# Mutating a nanobody against ribonuclease VapC

The target is ribonuclease VapC from Actinomycetota.

Target sequence: MIVVDAGAFLEILLAGPAGARVARLVEQDQVAAPHLFDAEVFHRLLRLEKTGGLHRDAVTTGLADLADAPITRYPHGPLFGAARRFASALSGYDALYAALAALLDGVLVTVDARLARTVSEQFGLTVTCVPTSGR

Starting nanobody, numbered sequentially along the chain: EVQLVESGGGLVQAGGSLGLSCSASGLNFRMYRMGWYRQAPGKQREFVARIGPRGKTYYADTVKGRFTISRDNAKNTVYLQMNSLKPEDTAVYYCSSNFYRVEEYWGQGTLVTVSS

Predicted structure:
Amino acid sequence: MIVVDAGAFLEILLAGPAGARVARLVEQDQVAAPHLFDAEVFHRLLRLEKTGGLHRDAVTTGLADLADAPITRYPHGPLFGAARRFASALSGYDALYAALAALLDGVLVTVDARLARTVSEQFGLTVTCVPTSGR
Amino acid sequence: EVQLVESGGGLVQAGGSLGLSCSASGLNFRMYRMGWYRQAPGKQREFVARIGPRGKTYYADTVKGRFTISRDNAKNTVYLQMNSLKPEDTAVYYCSSNFYRVEEYWGQGTLVTVSS
């Protein structure tokens, strides 16, 4: 069981530098995310379109792929207790992903090295970080 | 190794029906978008139908209402039911499998011939 965050999933949707590695993790396991995942991916695709970072045809494809993604979505209410504890060091959004990973005894998959470090070092959760390449 | 194997092609008279199937192996089938494309002699390969991992279907306008795509995840198989066939439907039909934009696989194709 893995919990995928929006940044990691966007690497798959956009064929980014980490996309193939994230895709391999997602393809081989059951995948979960909190419901906010859909709103986050939606927002980031629209922001990329507005800033000229993504052509409108690619946004249309990405939104269709998001809607058809075989990811189990979880409600936020049951996560608030654990998420509030994680929010001491994480944003509220990141805390909900961490809380779901804890609830499911799963692996958080992210491209964010700071999130991965905080989650593993401060909260002892299992995380796989797939950093985007570059420098 | 991923393999896609089409079957069910053949000769059929106009107005007839034919069912195609595509058996997939070497992939986690339920995670993949499956599709059918076709290529007539001298033409570019064109989209026919597509079915997403959660069963959402899409059709080319030229086949909408006549063709039905379906999948059976327990059998790792995608189907194309073709009804009201026309000579213009004569082509080699290819099965496709996609994991978003990062992986793409193709079958060898099966010939469908529709006679007048």

Every structure and binding outcome here is a computed prediction, not a measurement.

## M31K

So here's the deal with M31K: it is predicted to bind much better than the starting design. In the binder's CDR1, methionine rests against target V26 and P70. Lysine instead hydrogen-bonds to the backbone of target V26 and D29 and lies against E27. Exposed backbone carbonyls make good partners for its charged tip, which probably explains the gain. This mutant becomes the running best.

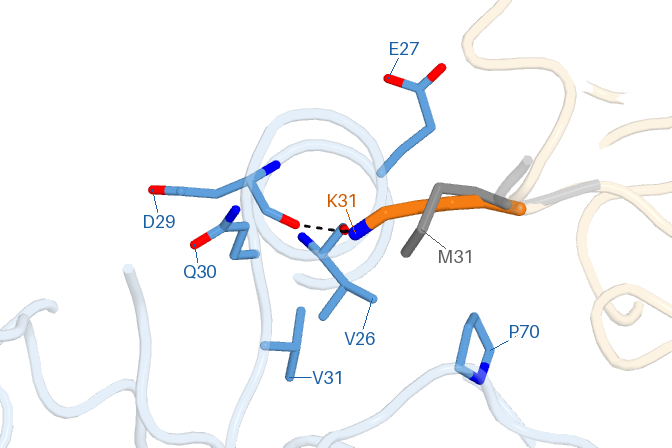
M31K near target V26, E27, D29 and P70, with the old side chain gray, the new one orange and target residues blue. Dashes in these pictures mark polar contacts in a single prediction; the text counts only contacts that most of the models share.

## Y32F, R54F, G55A and K56S

It seems this mutant binds far less strongly than the running best, and the model cannot place it confidently on the target. Beforehand, binder Y32 hydrogen-bonds to target E27, while R54, G55 and K56 in CDR2 sit by target D68. Phenylalanine lacks tyrosine's hydroxyl, which may matter, but no single mutation can be blamed. All four are dropped.

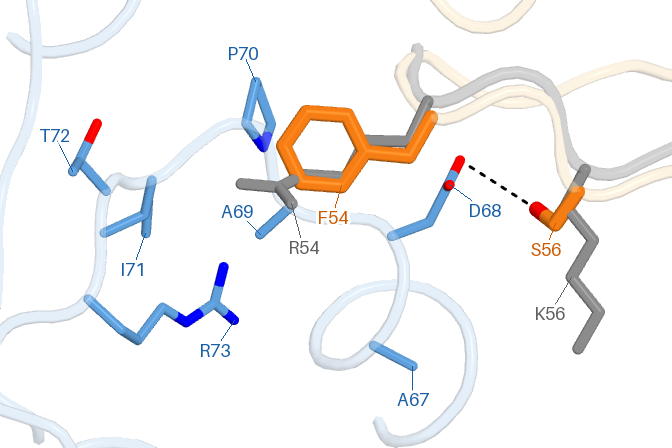
R54F and K56S beside target D68, A69, P70 and R73.

## E104S

Carrying E104S, the binder is expected to hold the target about as well as the running best. Neither glutamate nor serine makes a lasting target contact from this CDR3 position, so the charge appears dispensable. E104 stays.

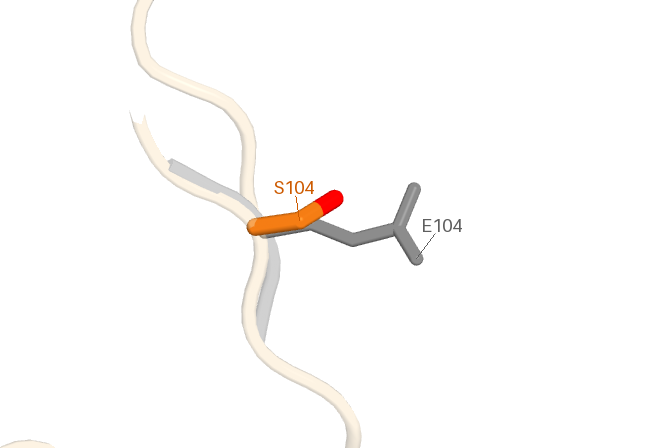
E104S, with no target residue close enough to draw.

## R54P

R54P versus the running best, in predicted binding: advantage to the running best. Binder R54 lies against target D68 and hydrogen-bonds to it through its own backbone, though it also puts a positive charge near target R73. Proline removes that repulsion and still touches D68, but the hydrogen bond disappears. Having no backbone NH to donate is its likely handicap, and the mutation is discarded.

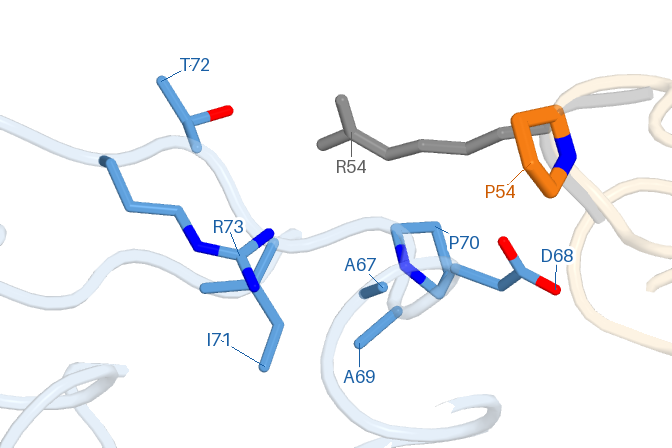
R54P next to target D68, P70 and R73.

## L27Y

What L27Y produces in the model is much weaker binding. Leucine and tyrosine at this CDR1 position both only graze the target's E27, so the contacts don't explain the drop. The binder keeps L27.

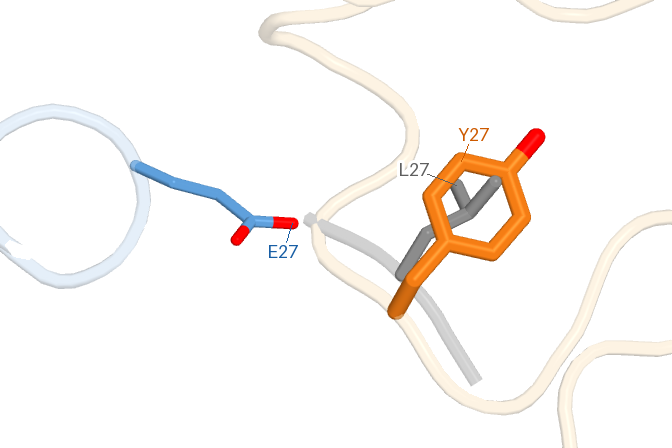
Binder mutation L27Y near the target's E27.

## E103F

The calculations indicate that E103F favors complex formation. Glutamate at this CDR3 position has no stable contact, whereas phenylalanine settles against A23 and R24 on a target helix. An aromatic ring can cover both alanine's methyl group and arginine's long stem, so added burial is a plausible cause. E103F joins M31K in the running best.

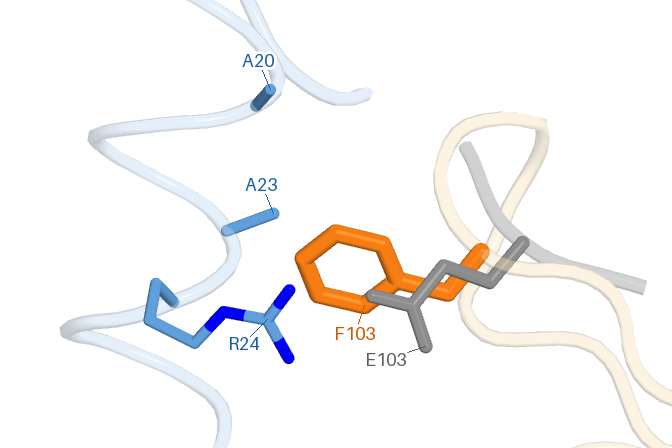
E103F beside target A20, A23 and R24.

## K56A

The story with K56A is that predicted binding stays about the same. The binder's lysine only brushes target D68, and so does alanine. Despite the opposite charges, the lysine seems to contribute little. The running best is unchanged.

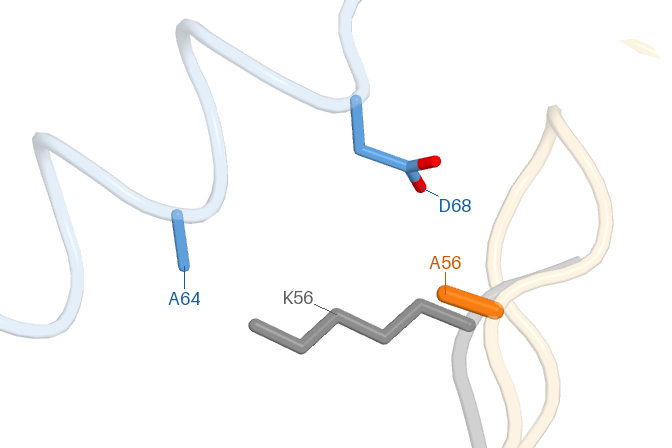
K56A near target A64 and D68.

## R54G, K56A, T57I and Y58N

This mutant appears, by prediction, to bind more strongly than the running best. The binder's CDR2 now grips target D68 with its main chain. G54 keeps a backbone hydrogen bond to D68 and adds one to that residue's backbone, while G55 and A56 also bond to D68 through their backbones. A56 rests against it too, and the charge clash with target R73 is gone.

Binder positions 57 and 58 make no steady contact before or after, while binder F99 newly reaches target I12. Smaller side chains may let the loop fit around D68, but the credit belongs to the set, especially as K56A alone makes no clear difference. All four are carried forward.

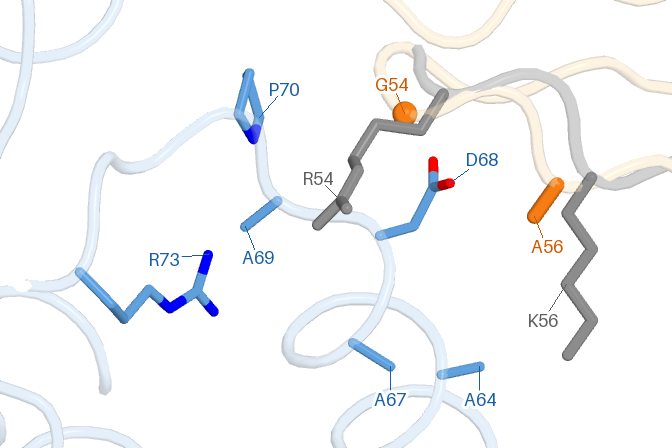
R54G and K56A around target D68, P70 and R73.

## N28V, Y32R, G54K and R101S

With these mutations, the binder is predicted to be far weaker than the running best. Binder V28 touches target E27 but loses asparagine's hydrogen bonds to it, and R32 replaces tyrosine's hydrogen bond and packing with a salt bridge to E27. K54 brings positive charge back near target R73, and the backbone-to-backbone bond with D68 goes, as does G55's bond. S101 hydrogen-bonds to the backbone of target L13, which arginine only skims.

Elsewhere, binder R33 gains a salt bridge to target D65, and binder V102 loses touch with I12 and A20. The new salt bridges apparently fail to cover the losses, though the mutations' effects cannot be separated. None is kept.

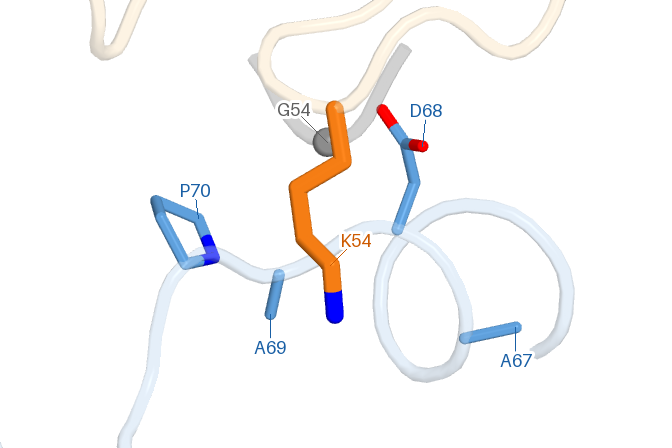
G54K beside target D68, A69 and P70.

## G54V, Y100V, R101L and F103Y

This mutant versus the running best: a large predicted advantage to the running best, and no reliable bound structure for the mutant. In the binder, valines replace both the glycine that bonds to target D68 and the tyrosine that covers target F9, I12, L13 and D65. The lightly engaged R101 also changes, and the ring against target A23 and R24 gains a hydroxyl. Disturbing CDR2 and CDR3 together may be too much, but the culprit is unknown. The set is dropped.

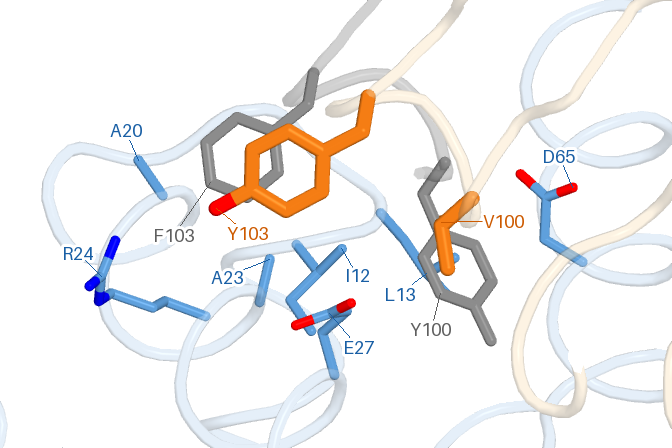
Y100V and F103Y near target I12, L13, A23, R24 and D65.

## Y32N

What Y32N yields is weaker predicted binding. The binder's tyrosine both lies against target E27 and hydrogen-bonds to it. Asparagine is polar too, but seems too short for either job and hardly meets E27. Binder F99 also loses target I12, while R33 gains a salt bridge to target D65. Y32 stays.

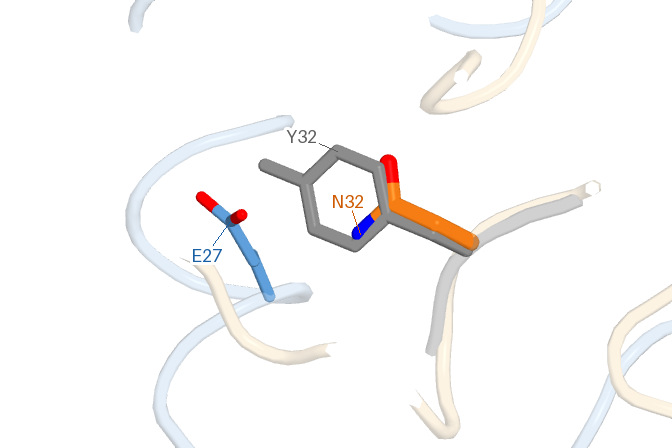
Y32N beside target E27.

## P53I

The calculations suggest that P53I disfavors complex formation. The binder's proline rests on target P70, and isoleucine touches both P70 and D68. However, binder G54 and G55 lose their backbone hydrogen bonds to D68. Proline's rigid ring probably helps shape the loop for those bonds, which would matter more than extra side-chain contact. P53 is retained.

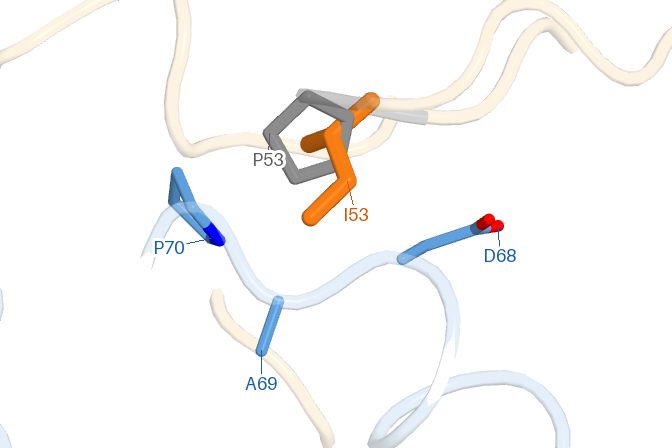
P53I against target D68, A69 and P70.

## Y32V

Here's how Y32V comes out: it is predicted to bind much worse. Short and nonpolar, valine loses tyrosine's hydrogen bond and packing with target E27 and makes no steady contact in their place. Together with Y32N, this suggests the position needs both reach and a well-placed polar group. The binder again keeps Y32.

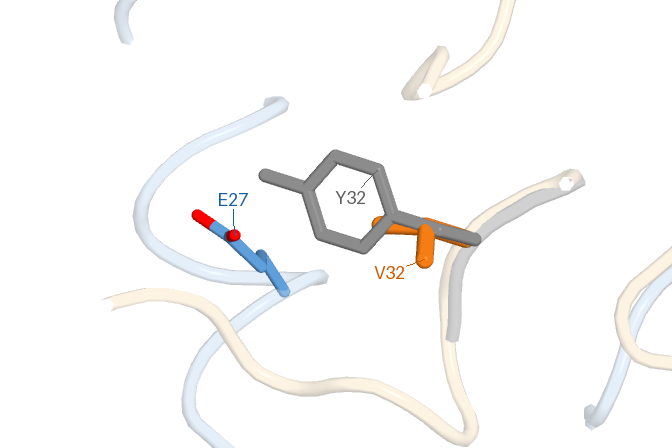
Y32V near target E27.

## K31I

In the model, K31I seems to bind less strongly than the running best. Isoleucine touches target E27 and P70 but cannot reproduce lysine's hydrogen bonds to the backbone of V26 and D29. Binder F99 also slips off E27. As with the original methionine, a greasy side chain appears to leave those backbone partners unused. K31 stays.

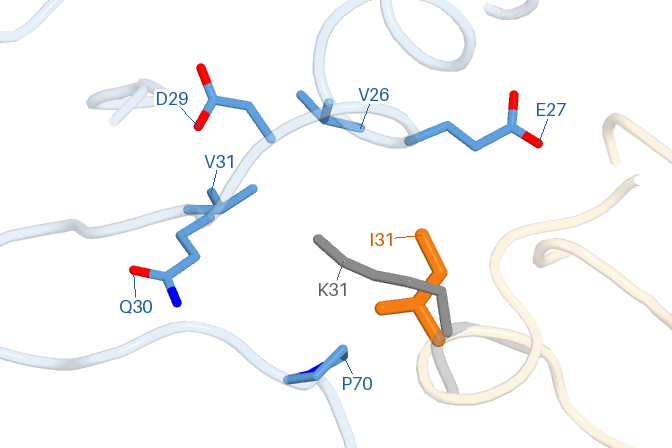
K31I beside target V26, E27, D29 and P70.

## Y100L

Carrying Y100L, the binder is expected to be much weaker than the running best. Leucine still meets target F9, I12 and D65, but trades L13 for A69. Over in CDR2, binder G54 and G55 lose their hydrogen bonds to target D68, even as R33 forms salt bridges with D65 and D68. The larger tyrosine may fill this patch in a way that also seats the rest of the nanobody. Y100 is kept.

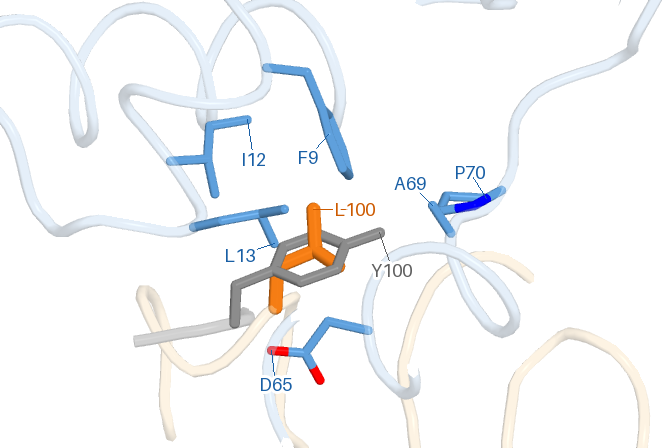
Y100L among target F9, I12, L13, D65 and A69.

## The final design

The best design overall carries M31K, R54G, K56A, T57I, Y58N and E103F. It is predicted to bind far better than the start, with a confidently modelled interface.

Final sequence: EVQLVESGGGLVQAGGSLGLSCSASGLNFRKYRMGWYRQAPGKQREFVARIGPGGAINYADTVKGRFTISRDNAKNTVYLQMNSLKPEDTAVYYCSSNFYRVFEYWGQGTLVTVSS

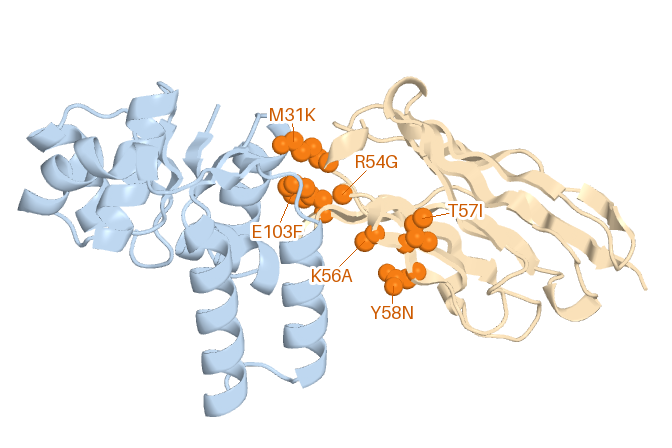
The final complex, with the target pale blue, the binder pale orange and side chains that differ from the start as orange spheres.

## What this target wants

Around target V26, E27 and D29, the predictions favor hydrogen-bonding side chains in CDR1: lysine at binder position 31 and tyrosine at 32, supported by N28. At target D68, they favor a compact CDR2 that bonds through its backbone, with P53 followed by G54, G55 and A56.

On the target's helical surface, they favor aromatic and nonpolar side chains in CDR3. Binder Y100 covers F9, I12, L13 and D65, and F103 covers A23 and R24. F99 and V102 add packing around I12 and A23, though neither is mutated here.

The predictions argue against greasy residues at binder position 31, short ones at 32, tyrosine at 27, isoleucine at 53, proline at 54 and a smaller side chain at 100. They also caution against trading the existing fit for salt bridges, since every mutant that gains one here loses other contacts and is predicted to bind worse.